Varying a nanobody against Cas2

The target was the CRISPR-associated endoribonuclease Cas2 from Actinomycetes, possibly a single domain of it.

Target sequence: MELLITYDVDTTTPEGERRLRRVAKICEGIGHRVQKSVFEVVCTPPQRLHLEAHLQATIDPTLDSVRIYHLDRGTFHTAKHLGAAIDAAHHDPLII

Starting nanobody, numbered sequentially along the chain: QVQLQESGGGLVQAGGSLRLSCAASGRTSSILIMGWFRQAPGKEREFVATIVWSDGSSYYTDSVKGRFTISRDNAKNTVYLQMNSLKPDDTAVYYCAAQLPDDDYYYYGDEYKYWGQGTQVTVSS

Co-folded model of the target and the binder:
């Protein structure tokens, strides 16, 4: 299944900045960052359940929001990107 | 710091039922997910079922859908696997597993940090 994940974490406190880093690490572990707070994920149904449980346990529901769009298979392949791109693996020591 | 103890395994005839239990102890207030896996002799360990602790959402491998039910009792920190209509192919050691949030690492899919010792289920024809 294909998921598009977008999030907005309140970083007005050090605790909020920690939550933002944790949300980003959760998404990086299973998906690809396409924008600052936007990830594309290809996963199985149990992986989706686990991902959603981790995000729910990490955010503060009174301050933060996460949106998860369930997309038809093949949707990411049709995406059109304009402007600068983010590549999470861009600066790995062995990758140019 | 979570310990898992399975119970309820045994010998049963085909078509019979068993209920497995897995009691969690230690730092159980942060349990996120629990699941059941099984391993037959000479085979790789395979996923059976998982349950999200907070809301009870569950998922089953295709071979057990409609026959097995995973459930939890939050007050007892226990997960159950009700196994009905058992077949000889269900013979395996059944393992309980748990995932907790980890400050340094996050686990996804079928990767679990904490495991029980396993309980033998034998289904005779």
């Amino acid at each position: 299944m294909e998921l598009l994940i977008t999030y907005d974490v309140d970083t007005t406190t050090p605790e909020g900045e920690r939550r933002l880093r944790r949300v980003a690490k959760i998404c990086e572990g299973i998906g690809h960052r396409v924008q600052k707070s936007v990830f594309e994920v290809v996963c199985t149904p149990p992986q989706r359940l686990h991902l959603e449980a981790h995000l729910q346990a990490t955010i503060d529901p009174t301050l933060d929001s996460v949106r998860i769009y369930h997309l038809d298979r093949g949707t990411f392949h049709t995406a059109k990107h304009l402007g600068a791109a983010i590549d999470a693996a861009h600066h790995d020591p062995l990758i140019i | 710091q979570v310990q898992l103890q399975e119970s309820g395994g045994g010998l049963v005839q085909a078509g019979g039922s068993l209920r497995l239990s897995c009691a969690a102890s230690g730092r159980t207030s942060s349990i996120l997910i629990m699941g059941w896996f099984r391993q037959a002799p000479g085979k790789e360990r395979e996923f059976v079922a998982t349950i999200v602790w907070s809301d009870g959402s569950s998922y089953y491998t295709d071979s057990v859908k409609g026959r097995f039910t995973i459930s939890r009792d939050n007050a007892k920190n226990t997960v159950y696997l009700q196994m009905n209509s058992l077949k000889p192919d269900d013979t395996a050691v059944y393992y309980c597993a748990a995932q907790l949030p980890d400050d340094d690492y996050y686990y996804y899919g079928d990767e679990y940090k904490y495991w029980g010792q396993g309980t033998q289920v034998t289904v005779s024809s």

Nothing was measured in a lab: every structure was predicted, and every effect was judged by how the prediction rated the interface.

The first variant made two changes in the nanobody's CDR1 loop, L32Q and I33Y, and the modelled interaction got much weaker. In the starting design, Leu32 lay against the target's Ala53 and His54, and Ile33 against the target's His50. The variant could not be placed with confidence, so there were no new contacts to read. A polar glutamine or a bulky tyrosine may have been a poor fit for this helical surface, but the pair could not be judged separately. The starting design remained the parent, the best so far and the base for further changes.

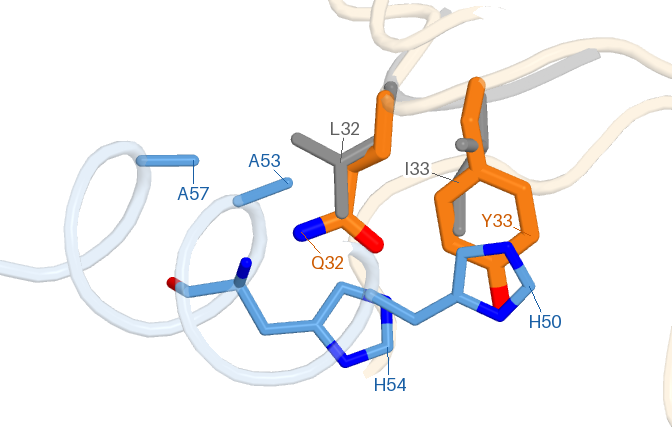
L32Q and I33Y overlaid on the parent's pose near His50, Ala53, His54 and Ala57, with old side chains in gray, new ones in orange and target residues in blue. Dashes in these pictures mark polar contacts in a single prediction; only those that persist from model to model count as bonds in the text.

I33K on its own was far inferior by the score. Where isoleucine had pressed on the target's His50, lysine left the nanobody with no dependable pose. A long, charged side chain is costly to bury, which suggested that this spot preferred something compact and nonpolar. The change was dropped.

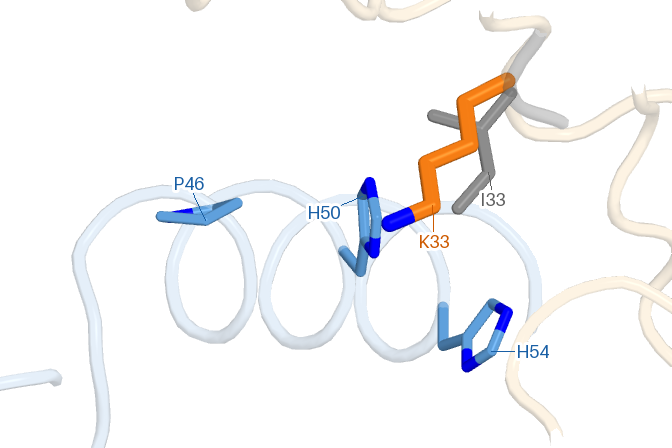
I33K overlaid on the parent's pose, with the target's Pro46, His50 and His54.

In CDR3, Y106W outperformed the parent in silico. Tyrosine had rested on the target's Lys25 and Ile26, while tryptophan kept only Lys25. Elsewhere, the nanobody's Leu32 traded the target's Ala53 for Ala57, its Val52 lost Ala53, and its Tyr108 lost Ile30. A broad indole ring can lie well along the hydrocarbon part of a lysine, but the contacts alone did not explain the gain. This variant became the parent.

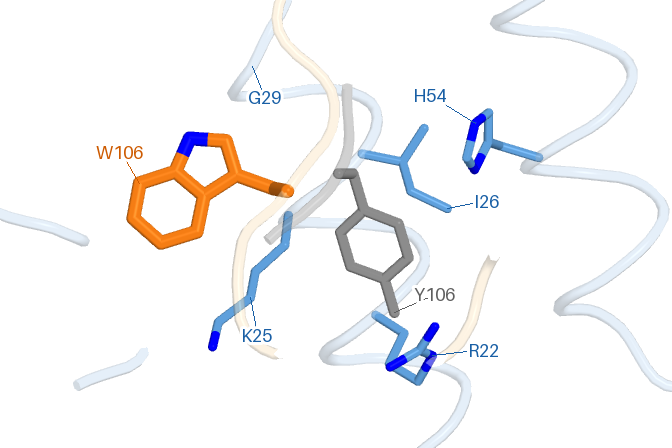
Y106W with the target's Arg22, Lys25, Ile26, Gly29 and His54.

With L32I and Y107P together, the modelled interaction got stronger. Leu32 had touched the target's His54 and Ala57, and isoleucine added Ala53. The nanobody's Tyr107 had sat against the target's Ile30, His50 and Leu51 and hydrogen-bonded to the backbone of Gln47, whereas proline made no consistent contact. Meanwhile, the nanobody's Val52 recovered Ala53, and its Trp106 reached Gly29 and His50.

Isoleucine's branched shape may have suited the two alanines, and proline, which restricts the backbone, may have helped shape CDR3. Neither change could be credited alone, and both were carried forward.

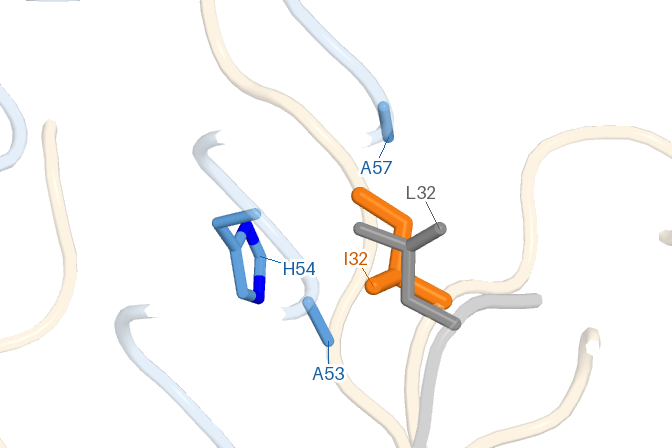
L32I with the target's Ala53, His54 and Ala57.

The CDR2 change Y59L underperformed in silico. Both tyrosine and leucine lay against the target's Pro45 and Pro46, so the contact partners did not account for the difference. Aromatic rings often stack favorably on prolines, and leucine probably offered a poorer surface for that. Tyr59 stayed.

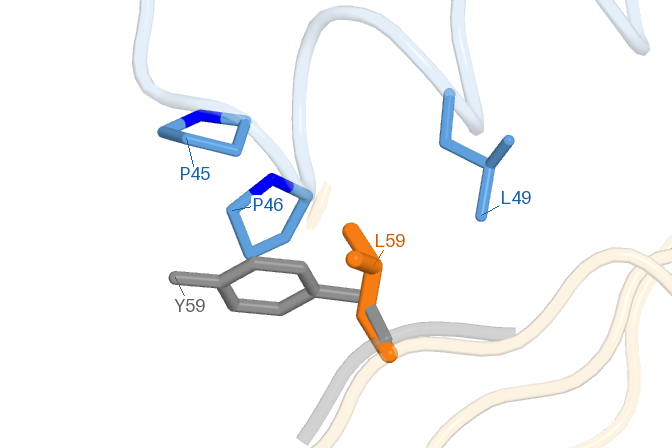
Y59L with the target's Pro45, Pro46 and Leu49.

Y108D, in CDR3, left the modelled interaction essentially unchanged. In this parent, the nanobody's Tyr108 leaned on the target's Gly29, and aspartate only grazed it. That a small acid could stand in for a large ring suggested the side chain contributed little in this pose. With no gain, the parent kept its tyrosine.

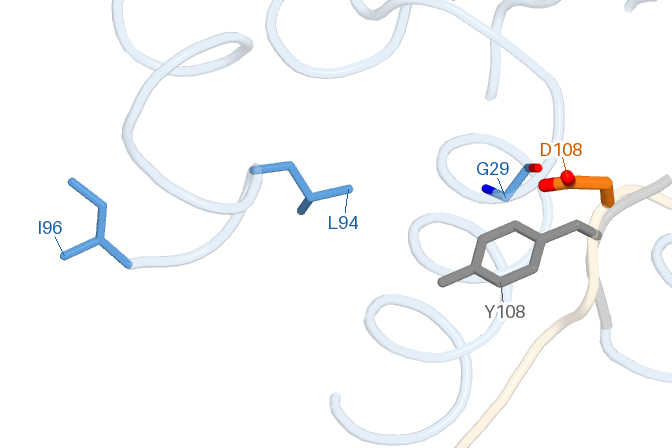
Y108D with the target's Gly29, Leu94 and Ile96.

Back in CDR2, V52W made the modelled interaction much weaker. Valine had fitted against the target's Ala53, and with tryptophan no reliable arrangement of the complex emerged. The likely reason was crowding, since a small side chain lying close to a helix leaves little room for two fused rings. Valine was retained.

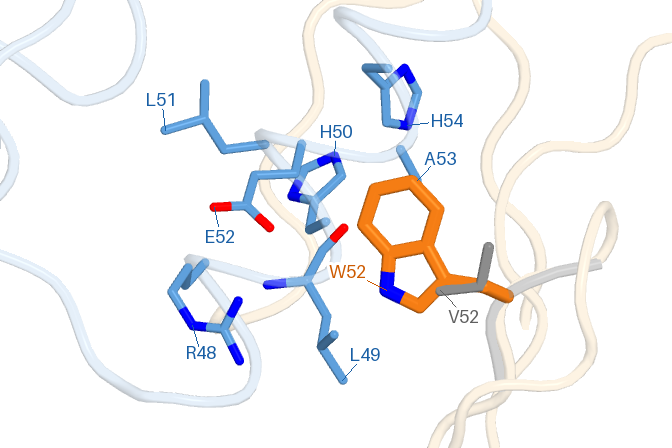
V52W overlaid on the parent's pose, with the target's Arg48 through His54.

G109E, in CDR3, was inferior by the score. The backbone of Gly109 had hydrogen-bonded to the target's His50, while glutamate lost that bond and lay against Pro46. The nanobody's Pro107 gained the target's His54, but its Trp106 lost His50 and His54, and its Asp110 lost Gln47. Having no side chain, glycine plausibly let the backbone come close to the histidine, and adding one appeared to shift the loop. The parent was unchanged.

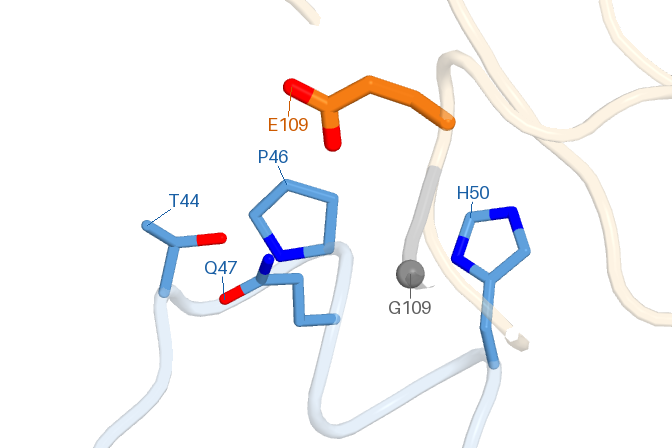
G109E with the parent overlaid on the variant's pose, near the target's Thr44, Pro46, Gln47 and His50.

Pairing I33T in CDR1 with Q99N in CDR3 gave a variant that underperformed badly in silico. Ile33 had covered the target's His50 and Ala53; threonine kept His50 and hydrogen-bonded to it, but lost Ala53. The nanobody's Gln99 had hydrogen-bonded to the target's His54, and the shorter asparagine rested on His50 instead. The nanobody's Thr50 picked up Pro46, but Ile32 lost Ala57 and Gly109 lost its backbone bond to His50.

Both changes trimmed a side chain, and the new hydrogen bond evidently did not compensate. How the loss divided between them was unknown, and neither was kept.

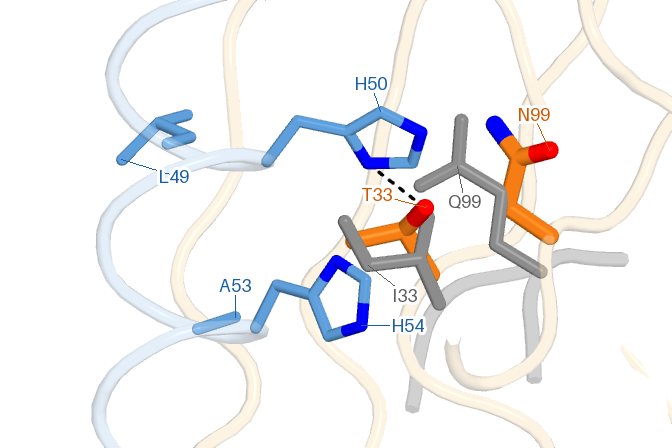
I33T and Q99N with the target's Leu49, His50, Ala53 and His54.

Y112F, in CDR3, was superior by the score. Tyr112 had hydrogen-bonded to the target's His50 in the starting design, but in the current parent it had no stable contact with the target. Phenylalanine settled against His50. Removing a hydroxyl that no longer had a target partner may have let the ring approach the histidine without burying an unsatisfied polar group. This variant became the parent.

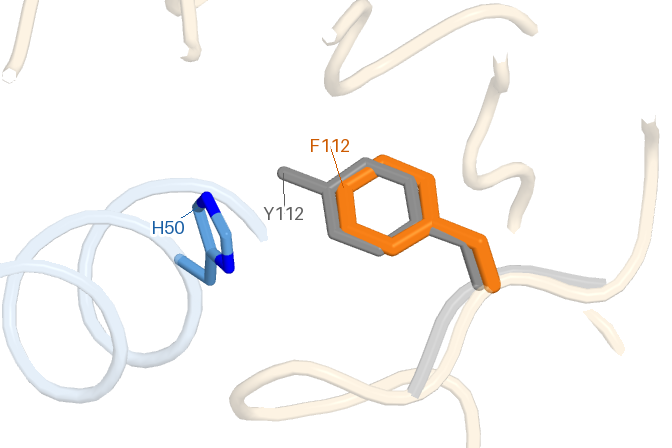
Y112F with the target's His50.

The modelled interaction got weaker when I32L was combined with G109T. Restoring leucine at the nanobody's position 32 kept the target's His54 and Ala57 but gave up Ala53. Threonine at 109 touched the target's Gln47 and, like glutamate before it, lacked glycine's backbone bond to His50. This fitted a preference for glycine, though the leucine could have contributed too. Both changes were discarded.

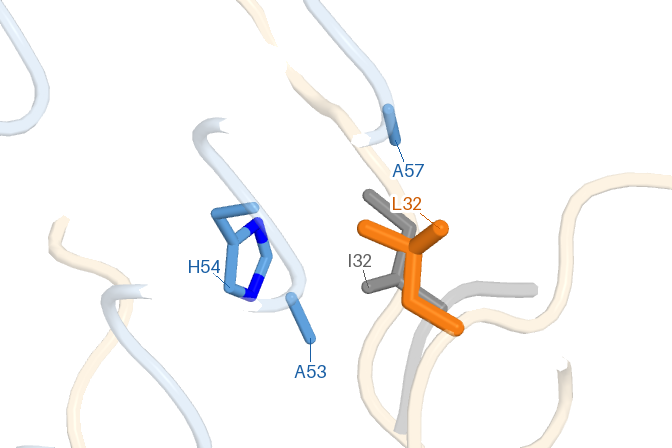
I32L with the target's Ala53, His54 and Ala57.

F112S proved far inferior by the score. Phenylalanine had lain against the target's His50, and serine made no lasting contact. The nanobody's Gln99 formed a new hydrogen bond to His50, yet the loss was still large. Together with Y112F, this suggested that the position was best filled by a nonpolar ring able to reach the histidine. Phe112 stayed.

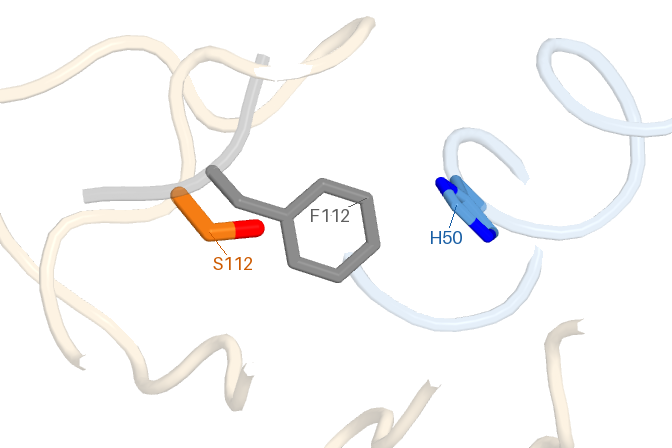
F112S with the target's His50.

A variant carrying T50H in CDR2 and Y108T in CDR3 underperformed by a wide margin in silico. The nanobody's Thr50 had both touched and hydrogen-bonded to the target's His50. The histidine replacing it did the same and also reached Pro46. Tyr108, which in this parent lay on the target's Ile26 and His54, gave way to a threonine that only brushed Ile30 and Gln47. The nanobody's Gln99 again gained a bond to the target's His50.

The larger residue at 50 may have crowded the site, or the ring at 108 may have mattered more than it did when Y108D was tried in an earlier parent. The variant could not distinguish these explanations and was set aside.

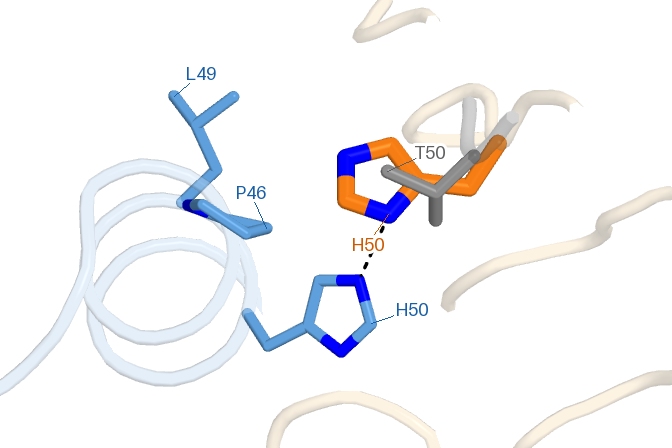
T50H with the target's Pro46, Leu49 and His50.

With Q99G alone, the modelled interaction got much weaker. The nanobody's Gln99 had hydrogen-bonded to the target's His54, and the glycine variant yielded no trustworthy pose. Glycine removed the amide and probably also loosened the base of CDR3. The earlier loss of this bond with asparagine was consistent with a need for glutamine's reach, and Gln99 was kept.

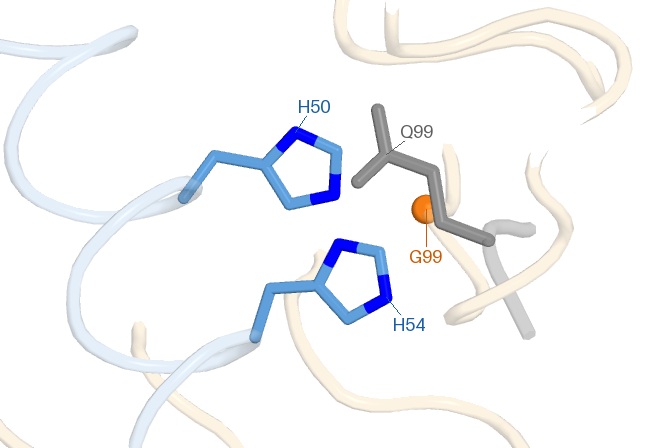
Q99G overlaid on the parent's pose, with the target's His50 and His54.

The CDR1 pair I32L and I33T was far inferior by the score. Ile32 had spanned the target's Ala53, His54 and Ala57, but leucine held only His54. Threonine at 33 still touched the target's His50, as isoleucine had. The nanobody's Val52 lost Leu49, its Gln99 swapped the bond to His54 for one to the backbone of His50, and its Glu111 gained a bond to His50. Polar contacts around the histidine seemed a poor exchange for nonpolar coverage of the helix. Neither change was tested alone, and the parent kept both isoleucines.

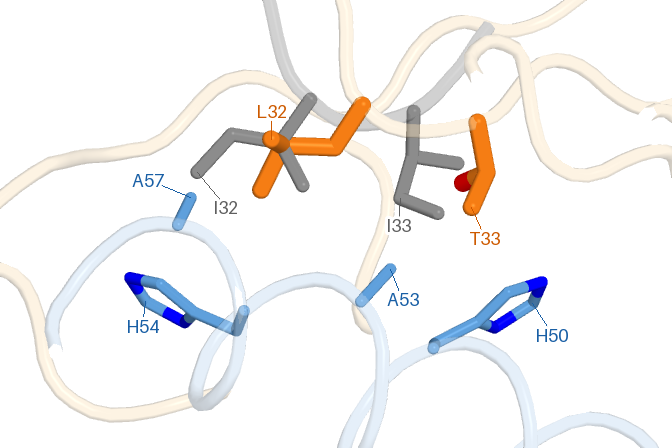
I32L and I33T with the target's His50, Ala53, His54 and Ala57.

L100R, in CDR3, underperformed in silico. Leucine and arginine each made only glancing contact with the target's His54, so the contacts did not explain the result. The added charge or an effect on the loop's shape might have been responsible. Leu100 stayed.

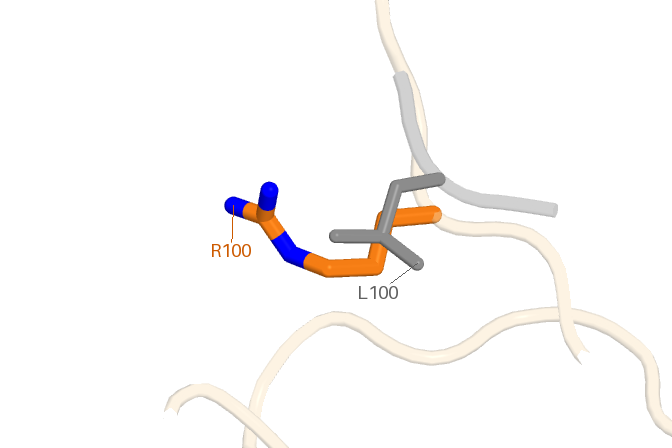
Close-up of L100R, with no target residue near enough to be drawn.

The best design overall carried L32I, Y106W, Y107P and Y112F. It was far superior to the starting nanobody by the score, although its predicted interface was only moderately confident.

Final sequence: QVQLQESGGGLVQAGGSLRLSCAASGRTSSIIIMGWFRQAPGKEREFVATIVWSDGSSYYTDSVKGRFTISRDNAKNTVYLQMNSLKPDDTAVYYCAAQLPDDDYWPYGDEFKYWGQGTQVTVSS

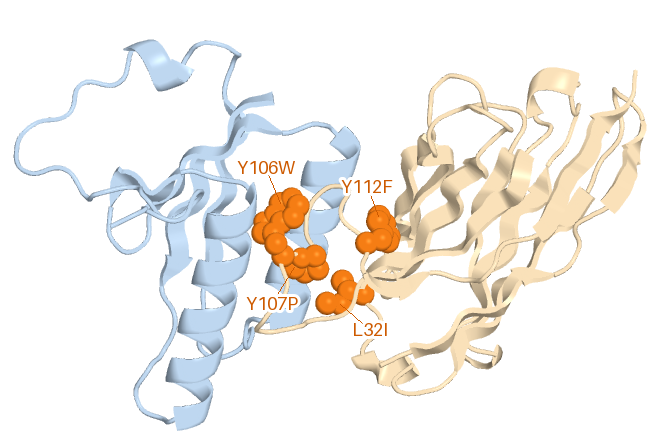
The whole final complex, with the target in pale blue, the nanobody in pale orange and the side chains that differ from the start as orange spheres.

The predictions favored a binder that surrounded the target's His50 and His54 and covered the helical surface beside them. At His50, that meant a compact nonpolar Ile33, the ring of Phe112, and hydrogen bonds from Thr50 and the backbone of Gly109. At His54, it meant the long amide of Gln99, with Pro107 and Tyr108 alongside. Branched nonpolar side chains suited the rest of that helix, with Ile32 on Ala53, His54 and Ala57, and Val52 on Leu49 and Ala53. Aromatic rings were preferred at the edges, with Tyr59 on the target's Pro45 and Pro46, and Trp106 on Gly29. The nanobody's Asp103 also formed a salt bridge with Arg22 and a backbone hydrogen bond to Lys25, though it was never varied.

On the nanobody, the predictions argued against lysine at 33, bulk at 52, leucine at 59, arginine at 100, a side chain at 109, and stripping the amide from 99 or the ring from 112. Only position 108 took a very different residue with no appreciable effect, and only in one parent. Extra hydrogen bonds to the target's His50 appeared in several much poorer variants, so the predictions favored keeping a close, largely nonpolar fit around that histidine over adding polar partners for it.